Researcher: A phenylalanine on a helix marks this site on the SPOR domain-containing protein from Aeromonas, and the binder is a nanobody.

The target sequence is DREQVIDQKAERERMEREIRAELERERAEAARAKAATQTAQTAAVDGGRYMMQCAALRSQDSAESLKARIAFTAGLSSSLQVVNGAGGAVYKVMVGPFNGKAAADAANRKLQGSGISGCIPKKG

The starting nanobody is QVQLQESGGGLVQAGESLRLSCAASGGTSSIKAMGWFRQAPGKEREFVASIKSISGSTYAMDFVKGRFTISRDNSKNTLYLQMNSLKPEDTAVYYCAAYATVYVGGRPEKEIYWGQGTQVTVSS

In silico complex, binder last:
């Protein structure tokens, strides 16, 4: 039962506070991302192609949800790498490619700031 | 609990246009972002475009940039995807998705909600 009639005013006020807090977090994240992008653009660049693996999941539905979360929160597209084994399929959620390590690290920081941790950058 | 219903799909000729709609209901004030994904036969579901609820910022993938425009009517809680200059490779089931914060046991949880999809077929 997700539709509850307990105290509509109190729930509305809580949701308004959450929305306002999310807006402030978005503004702070945008400012940090802008600063990080400027720093990465001026730093020495380690050339080469990088990918990030953000998860290895046994549920395709869970993997598709993470792909959507990555797109919505970080503006990054991702893909699935399916690995079939004796125990069934594993869905690796991959983000990239990135031109150079600095670009991958900047994207990883944005993902972590958006609550997506566990991404591992790899050259290739 | 957010519910999404797509409409507007159909069969069109290459070069023609379609506008997809996605009506959102049920807890829509908790939606932080909405977007469109698509899945062609034999392919993984891929991100197309998104729009953030509060800032209105949009993002679209390069393969549709300039041809597809995402928008939202906040007063109707309806998401749109205007698809121009359609190509046979745009043939896919198009899914509406919403990224929302819901409360489970008083804790904010981030969830992805999906519509059932609407078929777009572009004949050459």

How do they meet?

Modeller: Every structure and binding effect here is computed, not measured. Numbering runs sequentially along each chain, without an antibody scheme. That phenylalanine, target Phe72, is surrounded by binder Ala33, Phe37, Ser50, Ala97, Tyr99 and Ile112. Binder Glu44 forms a salt bridge with target Lys67.

Researcher: What do Y59K in CDR2 and Y99G and T101L in CDR3 do together?

Modeller: They are predicted to improve binding, and all three are carried forward. Binder Tyr99 lies against target Arg69, Phe72 and Thr73, whereas glycine only grazes Phe72. Leucine at 101 rests on target Glu18, which threonine scarcely reaches, and position 59 keeps its contact with target Gly75. Binder Arg45 and Trp114 also gain contact with target Glu64, and binder Tyr103 with target Glu11. Removing the ring at 99 may let the nanobody settle differently, but no single substitution can take the credit.

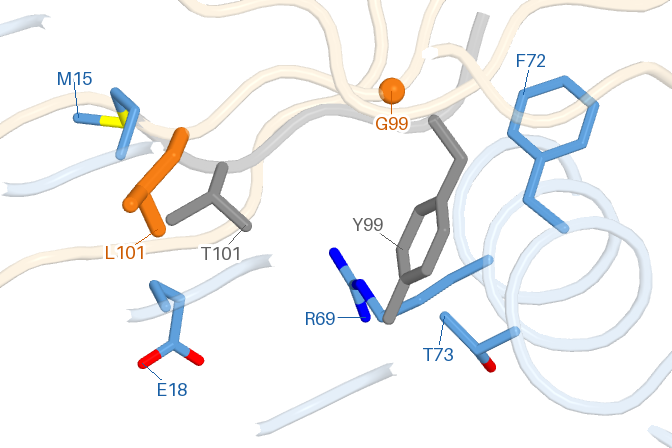
Y99G and T101L, with old side chains gray, new ones orange, and target Glu18, Arg69, Phe72 and Thr73 blue. Only one of the repeated predictions is pictured each time, with dashes for its possible hydrogen bonds; the text follows the consensus of the predictions, so the two can differ.

Researcher: What about I112L, in CDR3?

Modeller: It is predicted to impair binding sharply. Binder Ile112 spans Ser65, Ala68, Arg69 and Phe72 along one face of the target helix, and with leucine no reliable pose emerges. Both are hydrophobic and equal in size, so the position of the branch probably matters.

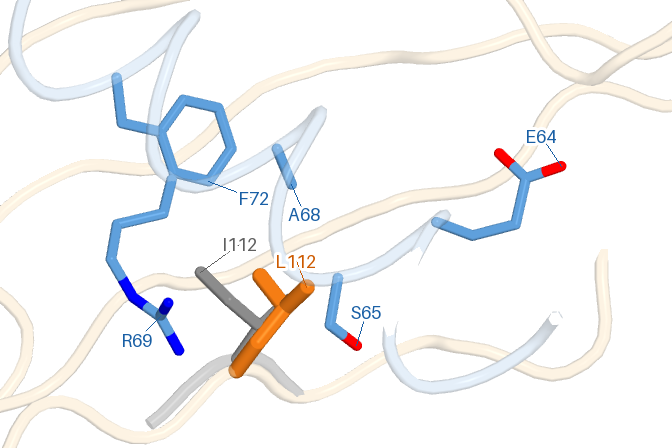
I112L beside target Ser65, Ala68, Arg69 and Phe72.

Researcher: And K52R in CDR2, with G99R and I112M?

Modeller: This variant is predicted to impair binding severely, and cannot be placed with confidence. It alters binder Lys52, which forms a salt bridge with target Glu26, as well as the helix contact at 112. Arginine at 99 might also be repelled by target Arg69, though the effects cannot be separated.

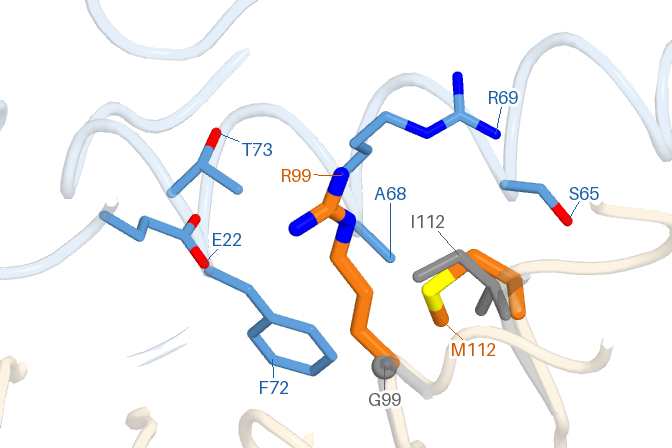
I112M and G99R near target Ala68, Arg69, Phe72 and Thr73.

Researcher: How does S50R, in CDR2, fare?

Modeller: It is predicted to impair binding greatly. The small binder Ser50 sits against target Phe72, while arginine leaves the pose uncertain. A long, charged side chain probably cannot fit beside that ring.

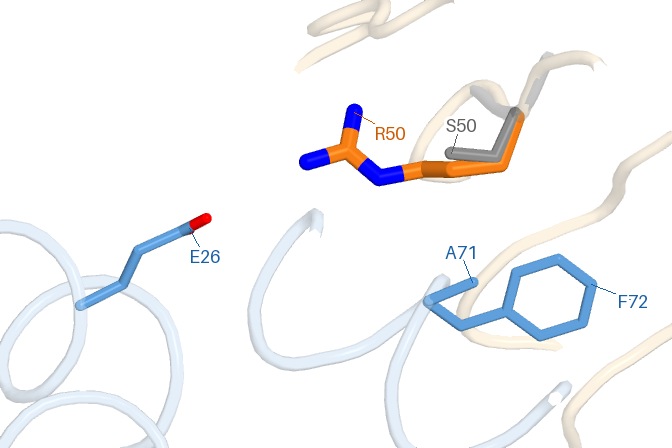
S50R with target Glu26, Ala71 and Phe72.

Researcher: What happens with K110L, in CDR3?

Modeller: This substitution is predicted to improve binding and joins the best design so far. Binder Lys110 only brushes target Arg69 and Ser114, whereas leucine settles against target Thr73. Binder Arg45 gains a backbone hydrogen bond to target Glu64, while binder Tyr103 loses target Glu11. Leucine plausibly suits the threonine's methyl group, and it removes a positive charge near an arginine.

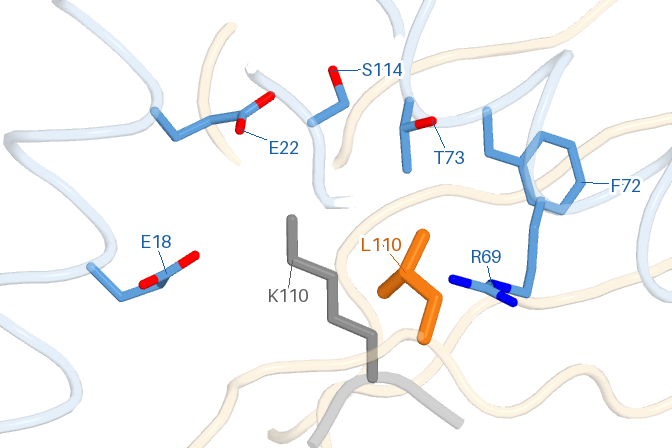
K110L among target Arg69, Phe72, Thr73 and Ser114.

Researcher: And G99L?

Modeller: Leucine there is predicted to impair binding strongly. Binder Gly99 lies at the edge of target Phe72, and the variant has no dependable pose. Crowding is possible, but the starting design accommodates tyrosine, so side-chain shape or the changed loop around it may matter more than size.

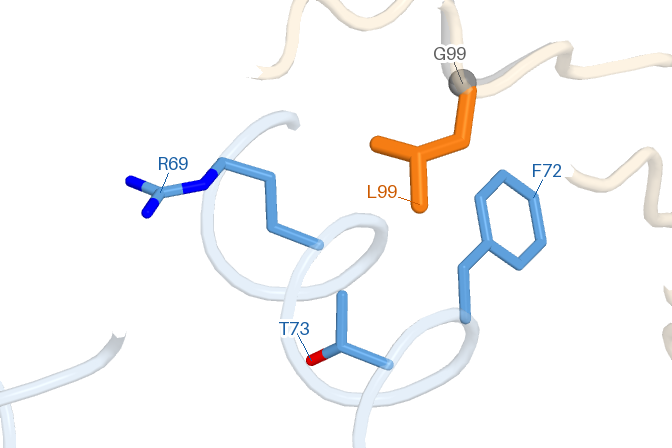
G99L beside target Arg69, Phe72 and Thr73.

Researcher: What does S50T do?

Modeller: It is predicted to impair binding by a wide margin. Threonine adds just a methyl group where serine meets target Phe72, yet the placement becomes unreliable. Together with S50R, this suggests very little spare room.

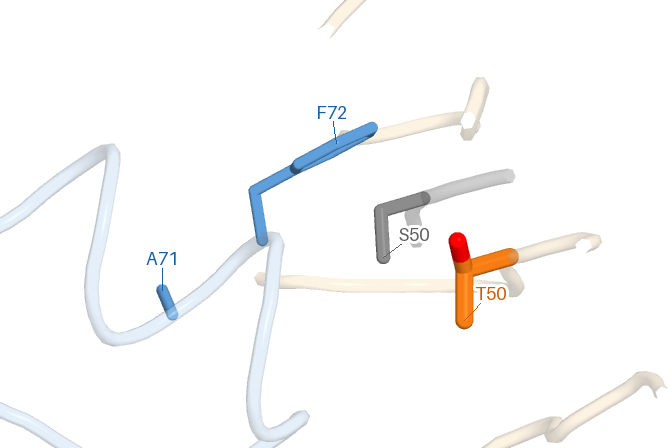
S50T next to target Ala71 and Phe72.

Researcher: How about Y103V, in CDR3?

Modeller: Valine is predicted to impair binding severely, leaving no convincing pose. Binder Tyr103 has no consistent target contact in the best design so far, so contacts do not explain this. Its ring might support the loop's shape.

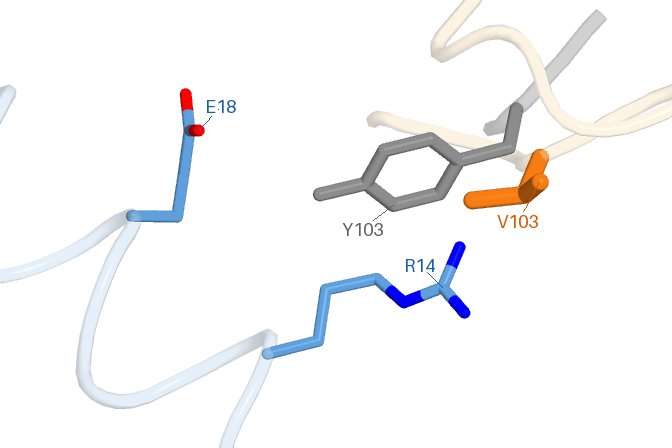
Y103V with target Arg14 and Glu18.

Researcher: What of K52L, K59L and I112T together?

Modeller: The combination is predicted to impair binding greatly, and its pose is unresolved. Beforehand, binder Lys52 skims target Phe72 and Thr73, and binder Lys59 meets target Gly75. The leucines remove two charges, while threonine offers the helix less hydrophobic surface than isoleucine. Any of these could contribute.

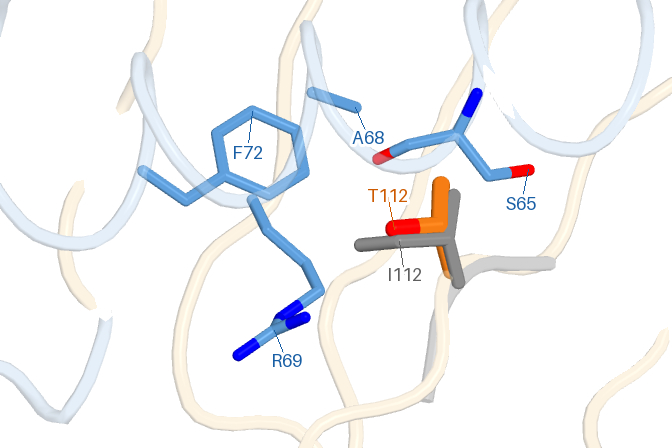
I112T facing target Ser65, Ala68, Arg69 and Phe72.

Researcher: And L101Y?

Modeller: It is predicted to impair binding sharply. Binder Leu101 no longer holds a steady target contact, and tyrosine yields no trustworthy complex, so the contacts offer no explanation.

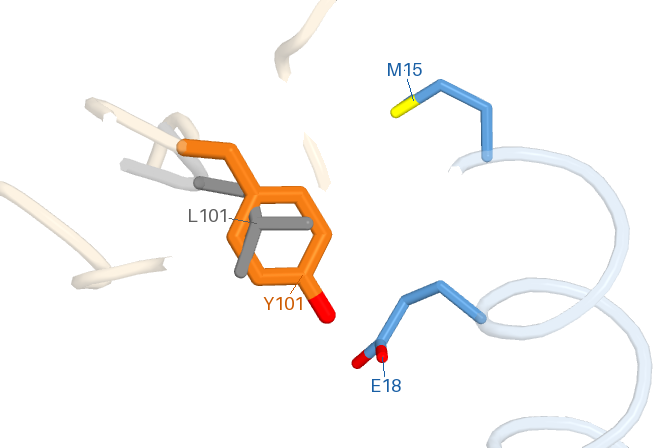
L101Y near target Met15 and Glu18.

Researcher: What if K32G, in CDR1, accompanies G99L and L101Y?

Modeller: That variant is predicted to impair binding heavily, with no settled pose. Of the binder residues replaced, only Gly99 touches the target with any regularity, and lightly, at its Phe72. G99L and L101Y are each unfavorable alone, so K32G cannot be judged.

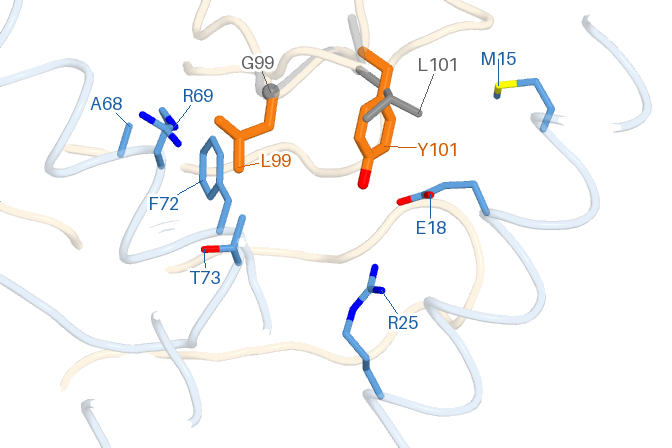
L101Y and G99L with target Met15, Glu18, Arg69 and Phe72.

Researcher: How do S57H in CDR2, L110Q and I112E fare?

Modeller: They are predicted to impair binding. Binder Glu112 forms a salt bridge with target Arg69 and still meets Ser65, but loses isoleucine's contacts with Ala68 and Phe72. Binder Gln110 exchanges packing against target Thr73 for a backbone hydrogen bond to Arg69, and position 57 has no lasting contact either way. Elsewhere, binder Lys32, Lys52 and Tyr103 gain interactions with target Glu22, the Phe72 backbone and Met15 respectively, while binder Arg45 loses its hydrogen bond to target Glu64. The new, mostly polar contacts apparently do not repay the lost hydrophobic packing, and the variant is not kept.

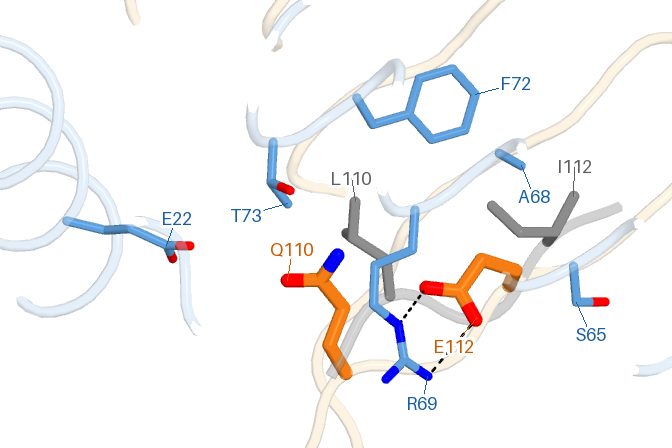
I112E and L110Q beside target Ser65, Arg69, Phe72 and Thr73.

Researcher: What about S55L in CDR2, with S57H and I112V?

Modeller: These are predicted to impair binding strongly, leaving the placement in doubt. Neither binder serine has a stable target contact. Valine keeps isoleucine's branching but is a carbon shorter and may cover the helix less well, though its effect is not isolated.

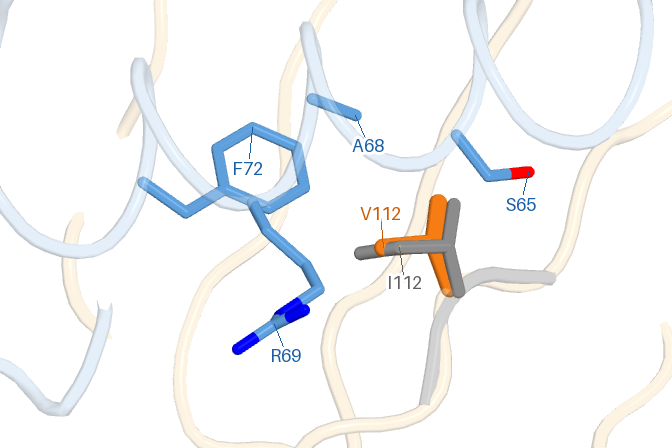
I112V with target Ser65, Ala68, Arg69 and Phe72.

Researcher: And K32N and A33G in CDR1, with I112L?

Modeller: Together they are predicted to impair binding severely, without a credible pose. Binder Lys32 has no steady target partner, but binder Ala33 touches target Phe72, and glycine removes its methyl group. I112L, already unfavorable alone in an earlier design, could be enough to explain the result.

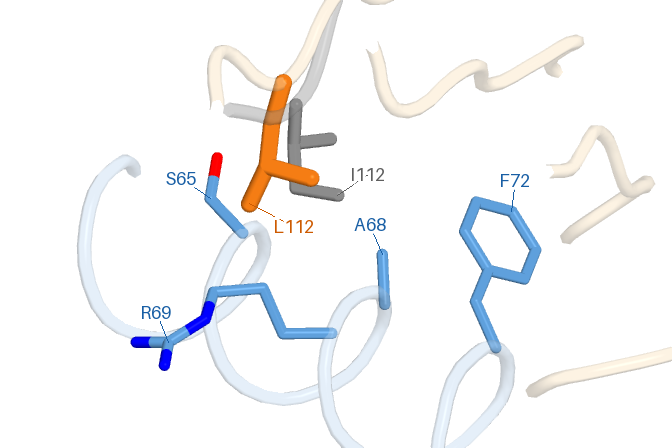
I112L near target Ser65, Ala68, Arg69 and Phe72.

Researcher: What does S57Q do?

Modeller: Glutamine is predicted to impair binding greatly. The pose becomes uncertain even though binder Ser57 makes no persistent target contact, so the interface does not reveal why.

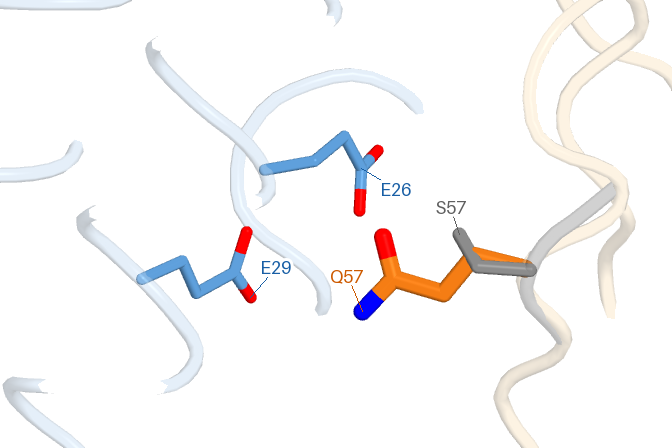
S57Q with target Glu26 and Glu29.

Researcher: How about S57R with A97W and G99K in CDR3?

Modeller: This set is predicted to impair binding sharply, and no clear pose results. Binder Ala97 sits against target Phe72, with binder Gly99 at the ring's edge, so tryptophan and lysine might crowd it. Positions 57 and 99 are sensitive on their own, however, so tryptophan cannot be singled out.

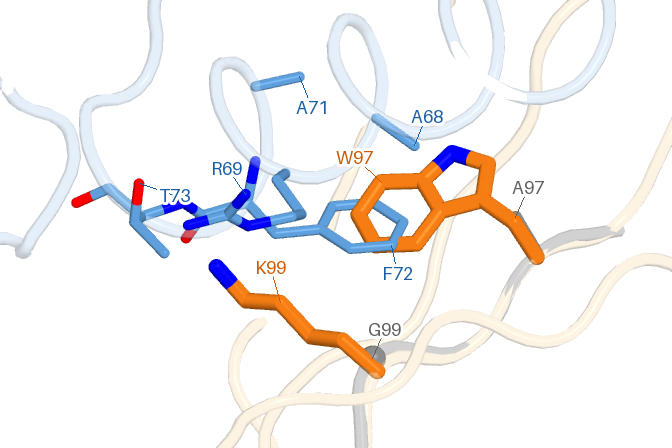
G99K and A97W around target Ala68, Arg69, Ala71 and Phe72.

Researcher: Which design is best overall?

Modeller: The one carrying Y59K, Y99G, T101L and K110L. These substitutions are predicted to improve binding greatly over the start, with moderate confidence in the modelled interface.

Its sequence is QVQLQESGGGLVQAGESLRLSCAASGGTSSIKAMGWFRQAPGKEREFVASIKSISGSTKAMDFVKGRFTISRDNSKNTLYLQMNSLKPEDTAVYYCAAGALVYVGGRPELEIYWGQGTQVTVSS

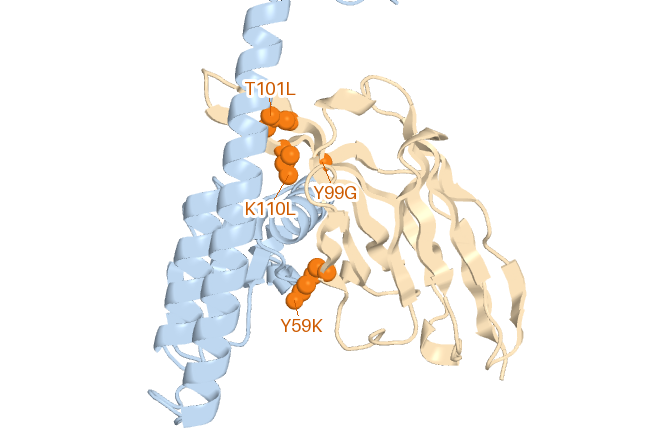
The final complex, with the target pale blue, the binder pale orange and side chains that differ from the start as orange spheres.

Researcher: What does this target want from a binder?

Modeller: The predictions favor a close, largely nonpolar fit around target Phe72: small side chains at binder 33, 50 and 97, aromatic Phe37, and isoleucine at 112 along the helix. They prefer leucine at 110 against target Thr73, and binder Gly99 in the company of Lys59 and Leu101.

The framework supplies much of the rest, although no variant probes it. Binder Glu44 pairs with target Lys67 and hydrogen bonds to the backbone of target Leu80, while the backbone of binder Arg45 bonds to target Glu64 and Lys67. Binder Phe47, Met61 and Trp114 cover target Ala71, Ser77 and Ala68 respectively.

The predictions argue against enlarging the small residues around target Phe72, reshaping binder Ile112, or trading hydrophobic packing for polar contacts. They also discourage treating binder 57, 101 and 103 as free positions merely because they lack steady contact with the target.